# Editing a nanobody against a BPSL0761 family protein

The target was a BPSL0761 family protein from Burkholderiaceae.

Target sequence, possibly a single domain: MMTIPTERTKAVLDTRDFLKILSNAEEVTIPGLVQSVATSLLRHYPLVVDLDISASVLPSIWASPLTLERDEKGVARALRATFRTSTDRK

Starting nanobody, numbered sequentially along the chain: QVQLQESGGGLVQAGGSLRLSCAASGSTLRGALVGWYRQAPGKQRELVAVIFSDITNYADSVKGRFTISRDNAKNTVYLQMDSLRPEDTAVYYCNAILPDDPKRSYWGQGTQVTVSS

Here is the predicted structure of the unmutated complex.
Amino acid sequence: MMTIPTERTKAVLDTRDFLKILSNAEEVTIPGLVQSVATSLLRHYPLVVDLDISASVLPSIWASPLTLERDEKGVARALRATFRTSTDRK
Amino acid sequence: QVQLQESGGGLVQAGGSLRLSCAASGSTLRGALVGWYRQAPGKQRELVAVIFSDITNYADSVKGRFTISRDNAKNTVYLQMDSLRPEDTAVYYCNAILPDDPKRSYWGQGTQVTVSS
């Protein structure tokens, strides 16, 4: 486990801010910016195991990721395949 | 009321350095997408550098010479410009998009940078 709690928290907060910018801004046209930011944010973004542990301690806030039925067809698999090649960096 | 104030421009010889500052009032730049743009006479405004959190990106023409950085305690974004060339002569503007008001971008008034050969 290379991510310390402060790094994980910062990644979540920064991701929230970036999603706000993307959701309501005019299209961001800077070449490569979205990919660069997404890659950096994912480096310390919570893993599935982090969410599972958190849910076991704080079940009123988090559900266990193992009991959720997420979209496992199409889009989610394509994103995970692409993400897997990106998440191997440190 | 959000305002951006650029400073640090001036006249400098080729090969010299300048540091531009973009100080914000009325809102925090924490979480903002902040960019430095420049416009030379008769040319379109172009992006020079951008920062979000600690993630930076640069135009090819300035990579290795310019460094964008942020100091959240001072609510200020900087552009350190080294190895300046006459073609860097322009008015430099900062722009910010805030996560709490992402439909609106904020611009400073600009600061002139003139690089003499």

All structures and outcomes reported here were predicted by computation and were not verified by measurement.

## 1. F52L+L98F

The starting nanobody served as the first reference. F52L+L98F altered its CDR2 residue Phe52, which lay against target Asp14, Asp17, Phe18, Ile21 and Val37, and its CDR3 residue Leu98, which grazed target Ile21. The pair was predicted to be severely damaging. No reliable bound arrangement emerged, and this mutant alone could not show which edit was responsible.

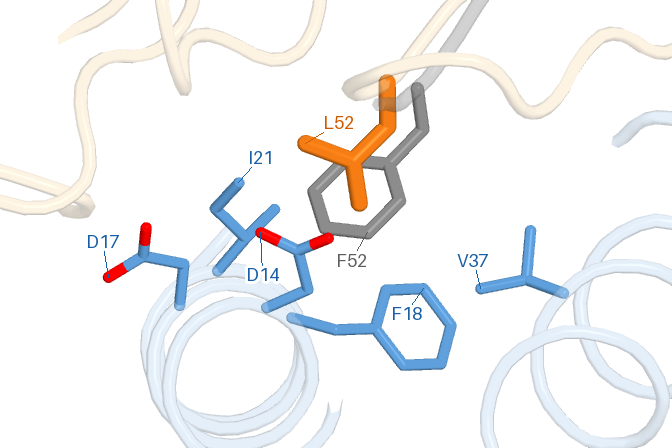
F52L beside target Asp14, Asp17, Phe18, Ile21 and Val37, with the old side chain in gray, the new one in orange and target residues in blue. These views use one predicted model apiece and draw its polar contacts as dashes; a bond that most other predictions lack is treated as absent in the text.

## 2. G31P

G31P replaced a CDR1 glycine that only brushed target Asp17 and Ile21. Predicted affinity was essentially unchanged, and the reference was kept. The proline rested against target Asp17, which suggested that the loop could accept a rigid residue but gained little from the contact.

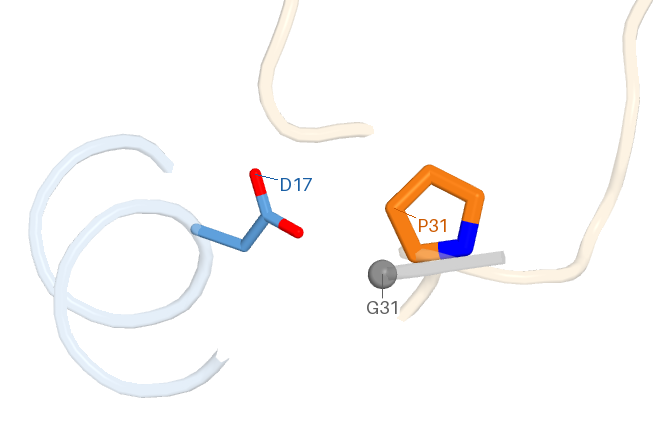
G31P next to target Asp17.

## 3. F52Q

F52Q put a polar amide in place of the ring that covered target Asp14, Asp17, Phe18, Ile21 and Val37. Predicted affinity was far lower, and the nanobody could not be placed with confidence. Glutamine was probably a poor partner for the nonpolar side chains in this helical patch.

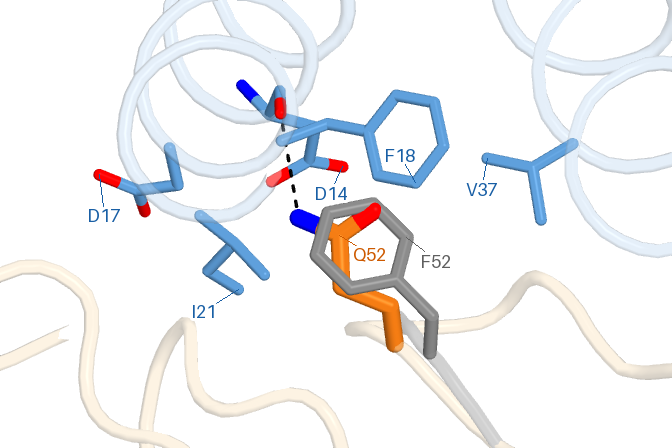
F52Q with target Asp14, Asp17, Phe18, Ile21 and Val37.

## 4. F52L

F52L, made alone, exchanged the same ring over target Phe18, Ile21 and Val37 for a smaller hydrophobic side chain. It was predicted to be strongly damaging and gave no dependable complex. This edit was therefore sufficient to produce the loss seen in the first mutant. The site appeared to need the size or flat shape of phenylalanine as well as its hydrophobicity.

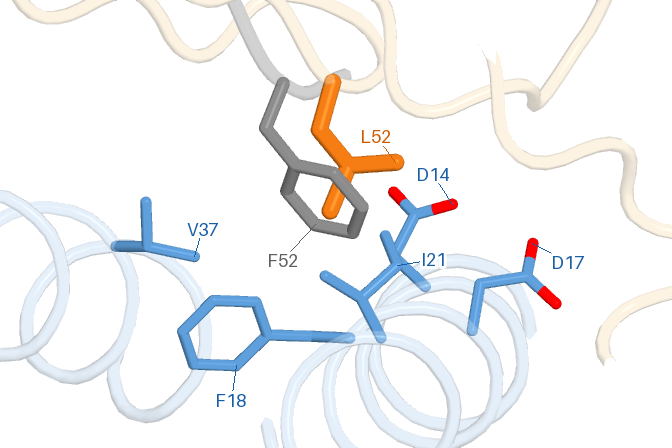
F52L among target Asp14, Asp17, Phe18, Ile21 and Val37.

## 5. P99Y

In CDR3, P99Y substituted tyrosine for a proline that sat against target Asp17 and Lys20. The mutant had far lower predicted affinity and no well-defined binding mode. Removing proline may have loosened the loop, or the large ring may not have fitted against the target helix.

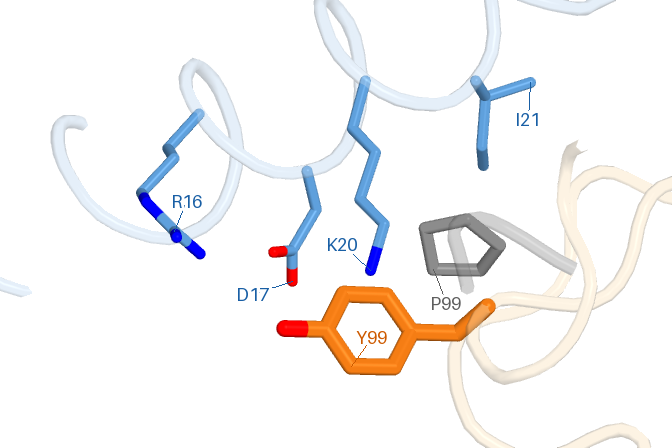
P99Y with target Arg16, Asp17, Lys20 and Ile21.

## 6. G31D

G31D added an acidic side chain where nanobody Gly31 lightly touched target Asp17 and Ile21. The edit was predicted to be damaging. The new aspartate lay against target Asp17, bringing like charges together. Since proline had been tolerated here, repulsion was a likelier cause than the loss of glycine.

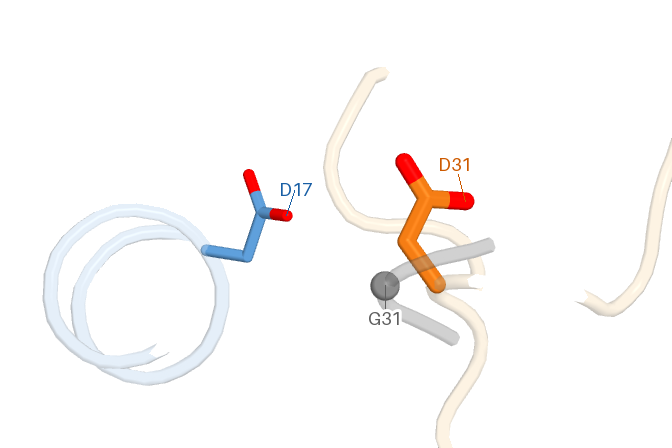
G31D beside target Asp17.

## 7. P99E

P99E placed glutamate where nanobody Pro99 contacted target Asp17 and Lys20. Predicted affinity was much lower, with no trustworthy placement on the target. Repulsion from target Asp17 was possible, but the similar result with tyrosine pointed to a shared cause, probably the loss of proline's compact shape or backbone restraint.

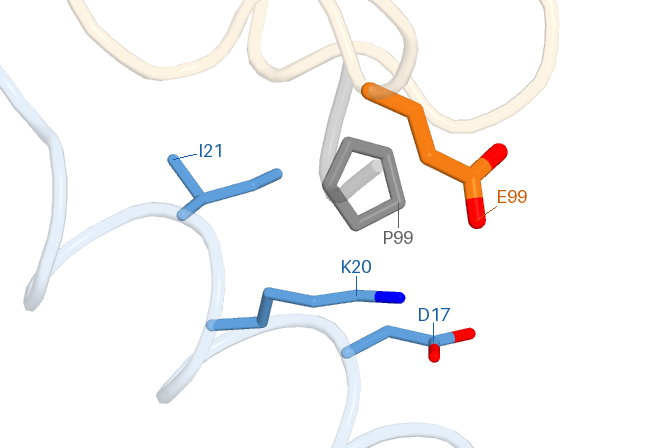
P99E with target Asp17, Lys20 and Ile21.

## 8. P102Q

P102Q changed another CDR3 proline, which leaned on target Lys20, Ile21, Asn24 and Ala25. It was predicted to be tolerated, and the reference stayed as it was. Glutamine made no persistent contact, and nanobody Lys103 lost its contact with target Asn24. Packing by this stretch of the loop apparently contributed little.

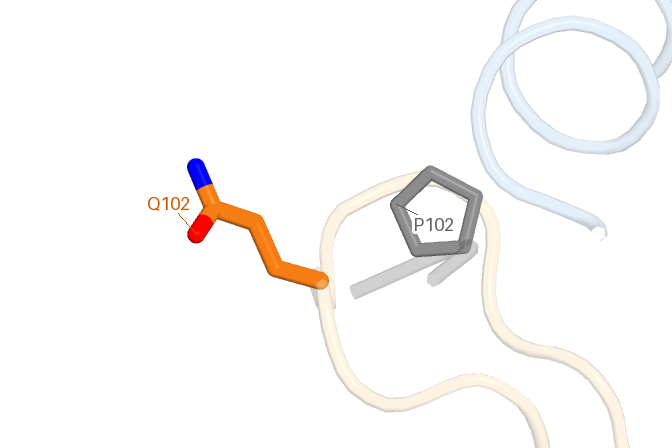
P102Q, with the old nanobody laid onto the new pose and no target residue near enough to draw.

## 9. I97R

I97R introduced a long, basic side chain at a CDR3 position where isoleucine touched target Ile21. Predicted affinity was higher, and the mutant became the reference.

Arg97 retained the contact with target Ile21, reached Glu26 and Val28 in the adjoining target loop, and hydrogen-bonded to the backbone of Glu26 and Glu27. Its aliphatic stem probably stood in for isoleucine while its tip engaged exposed carbonyl groups. Nanobody Pro102 no longer lay against target Lys20, Ile21 or Asn24, contacts that P102Q had already suggested were dispensable.

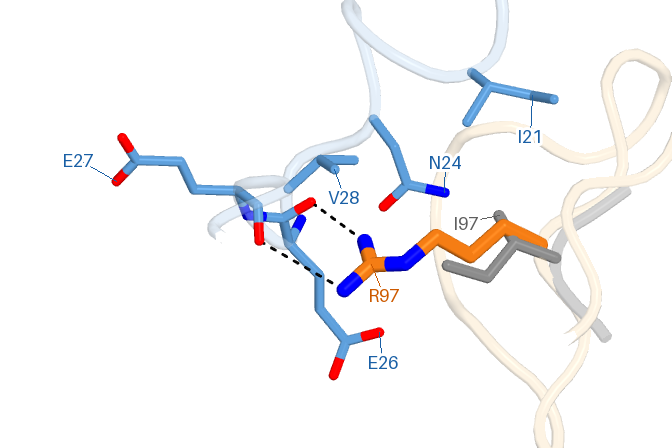
I97R with target Ile21, Asn24, Glu26, Glu27 and Val28.

## 10. S53Y+S105K

S53Y+S105K replaced CDR2 Ser53, hydrogen-bonded to target Lys10 and Asp14, and CDR3 Ser105, bonded to target Glu26 through both backbone and side chain. Together the edits were predicted to be highly damaging, and no credible complex was obtained. Either larger residue might have disrupted close polar contacts, but their effects could not be separated.

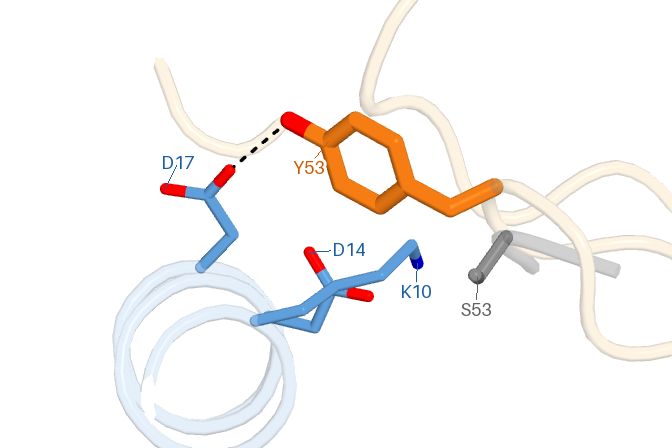
S53Y near target Lys10, Asp14 and Asp17.

## 11. A32L+P99I

A32L+P99I enlarged CDR1 Ala32, in marginal contact with target Ile21, and replaced nanobody Pro99, now against target Asp17, Lys20 and Ile21. Predicted affinity was far lower, and the bound position was uncertain. The result agreed with the earlier replacements of Pro99, although crowding by the new leucine could also have contributed.

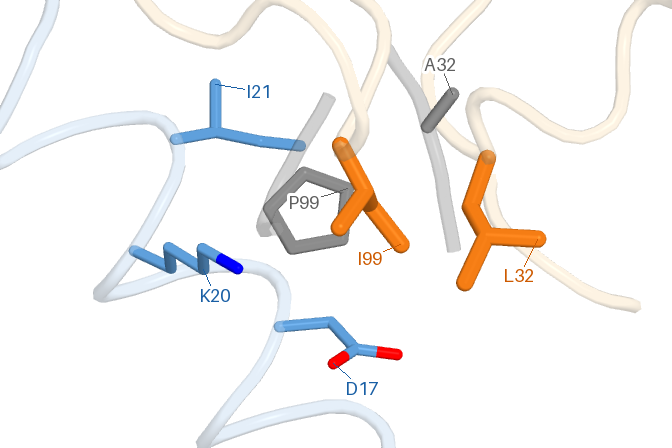
A32L+P99I with target Asp17, Lys20 and Ile21.

## 12. D54N

D54N neutralized a CDR2 aspartate that, in this reference, only just reached target Lys10. The edit left predicted affinity about level and was not carried forward. Asparagine made similarly faint contact with the lysine, so the charge seemed to matter little.

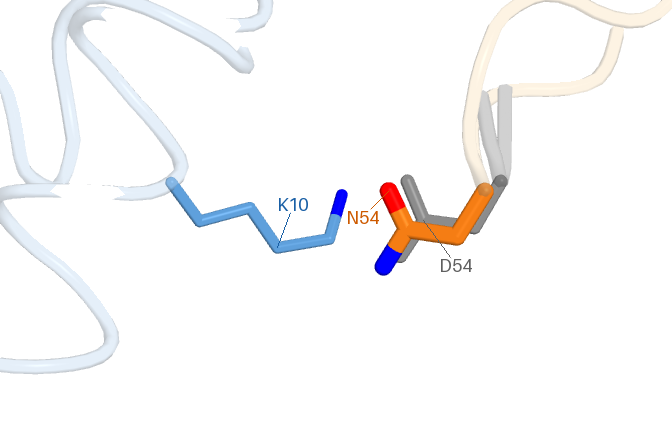
D54N beside target Lys10.

## 13. L33F+D101G

L33F+D101G altered the nanobody's CDR1 Leu33, which met target Ile21, Val28 and the target's own Leu33, and its CDR3 Asp101, which skimmed target Asn24. The combination was predicted to be severely damaging.

Phe33 contacted target Phe18, Ile21, Leu33 and Val37, Gly101 had no lasting partner, and nanobody Arg97 lost its hydrogen bond to the backbone of target Glu26. The ring may have displaced neighboring contacts, or glycine may have loosened CDR3.

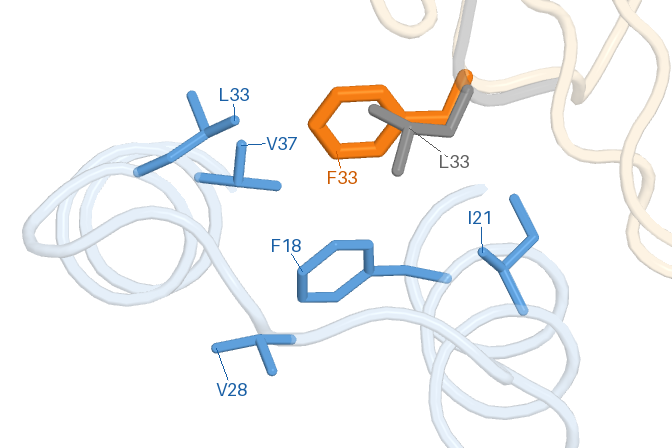
L33F with target Phe18, Ile21, Val28, Leu33 and Val37.

## 14. L33F

L33F alone replaced the nanobody leucine nestled against target Ile21, Val28 and Leu33. Predicted affinity was again much lower, this time without a reliable bound structure. The damage thus did not require D101G, and the likeliest reading was that the space suited leucine but not a larger, rigid ring.

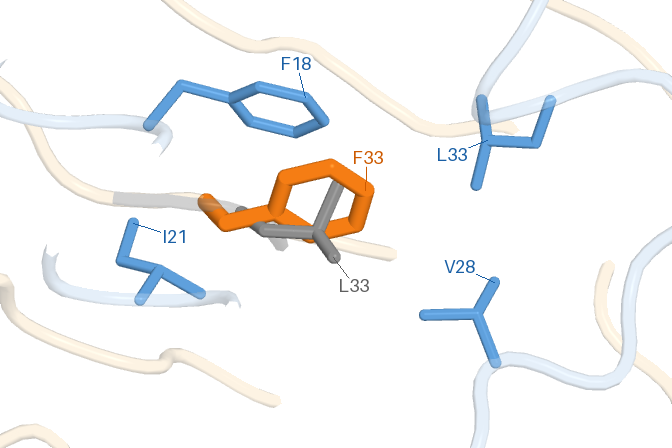
L33F beside target Phe18, Ile21, Val28 and Leu33.

## 15. N57F

N57F exchanged a CDR2 asparagine, in slight contact with target Pro31, Gly32 and Leu33, for phenylalanine. The edit was predicted to be advantageous and joined I97R in the reference.

The ring lay across target Ile30, Gly32, Leu33 and Ser36, where a loop entered a helix. Nanobody Ile55 gained contact with target Leu41, while the Leu33 residues of the two chains lost contact. Phenylalanine probably covered this largely nonpolar surface more effectively than the small amide had.

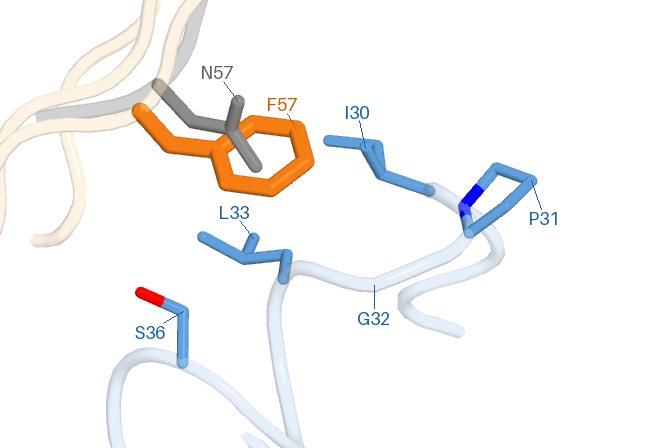
N57F with target Ile30, Pro31, Gly32, Leu33 and Ser36.

## 16. F52L

F52L was applied to the updated reference, in which Phe52 still covered target Asp14, Asp17, Phe18, Ile21 and Val37. Far lower predicted affinity resulted. Leucine retained only target Phe18. Although nanobody Pro102 gained contact with target Asn24, Phe57 parted from target Ile30, and Arg97 lost its packing and backbone hydrogen bond with target Glu26. The gains elsewhere apparently could not compensate for an underfilled central patch.

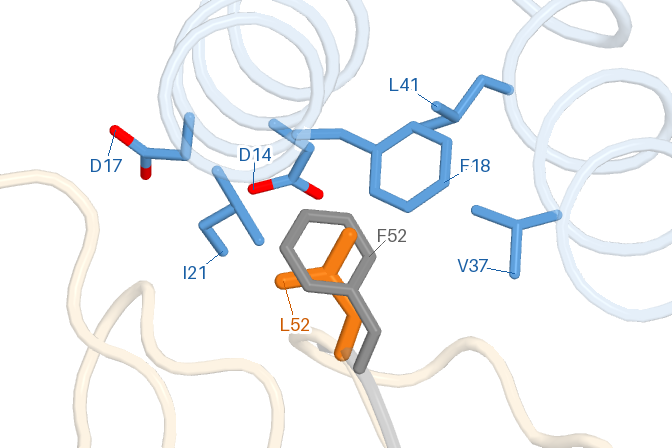
F52L with target Asp14, Asp17, Phe18, Ile21, Val37 and Leu41.

## 17. S53H+P102N

S53H+P102N changed nanobody Ser53, hydrogen-bonded to target Lys10 and Asp14, and nanobody Pro102, whose backbone bonded to that of target Ala25. Predicted affinity was higher, and both edits entered the reference.

His53 rested on target Asp14 and hydrogen-bonded to it and to Asp17, while Asn102 preserved the backbone bond. The two Leu33 residues met again and the backbone of nanobody Ser105 bonded to target Glu26, although nanobody Phe57 lost target Ile30. Histidine bridging the acidic residues offered a plausible explanation, but neither edit was tested alone, so the gain belonged to the pair.

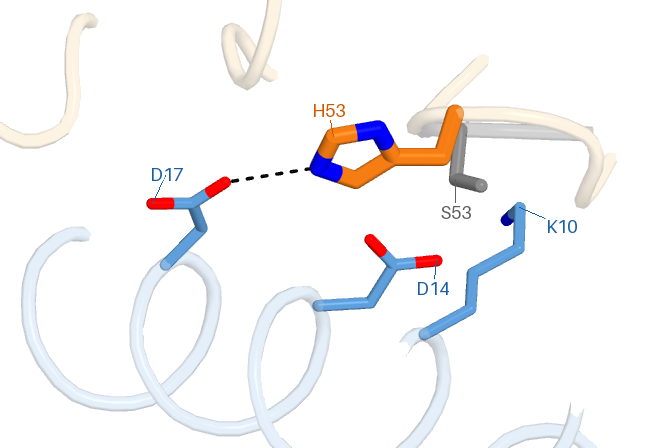
S53H near target Lys10, Asp14 and Asp17.

## 18. D54N

D54N removed the charge of nanobody Asp54, which now formed a salt bridge with target Lys10 but also lay near the like-charged target Asp14. It was predicted to be tolerated, and the reference was retained. Asparagine hydrogen-bonded to the lysine, so relief of repulsion may have offset the lost salt bridge. Equally, as the earlier D54N mutant suggested, this charge may have contributed little.

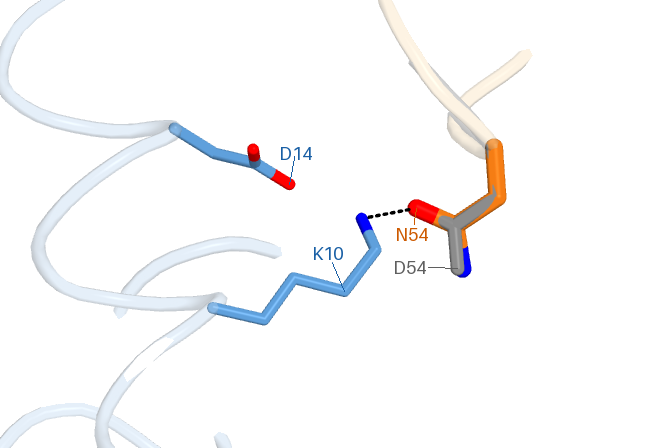
D54N with target Lys10 and Asp14.

## The final design and the target's preferences

The best design carried S53H+N57F+I97R+P102N. Its predicted affinity was far higher than that of the starting nanobody, and its interface was modelled with moderate confidence.

Final sequence: QVQLQESGGGLVQAGGSLRLSCAASGSTLRGALVGWYRQAPGKQRELVAVIFHDITFYADSVKGRFTISRDNAKNTVYLQMDSLRPEDTAVYYCNARLPDDNKRSYWGQGTQVTVSS

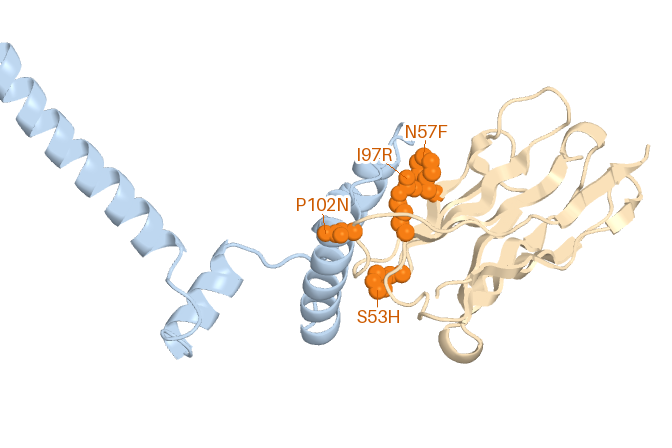
The final complex, with the target in pale blue, the nanobody in pale orange and the side chains changed by S53H+N57F+I97R+P102N as orange spheres.

The predictions favored a closely fitted hydrophobic center: nanobody Phe52 over target Phe18, Ile21, Val37 and Leu41, leucine at nanobody position 33, and Pro99 against target Asp17, Lys20 and Ile21. Around it, they favored phenylalanine at position 57, covering target Gly32, Leu33 and Ser36, and arginine at position 97, combining nonpolar contact with hydrogen bonding to the target loop's backbone. Histidine at position 53, facing target Asp14 and Asp17, was favored in combination with Asn102.

Nanobody positions 54 and 102 appeared more permissive. Nanobody Leu47, Val50 and Ile55 supplied further nonpolar contact, and Asp100 formed a salt bridge with target Lys20, but none was edited, so their importance remained untested.

The predictions argued against replacing nanobody Phe52 with a smaller residue, exchanging Pro99, placing phenylalanine at position 33, putting an acid at position 31 beside target Asp17, or combining S53Y+S105K. Overall, they favored preserving the shape of the center and extending contact at its margins, with side chains matched to the local target surface.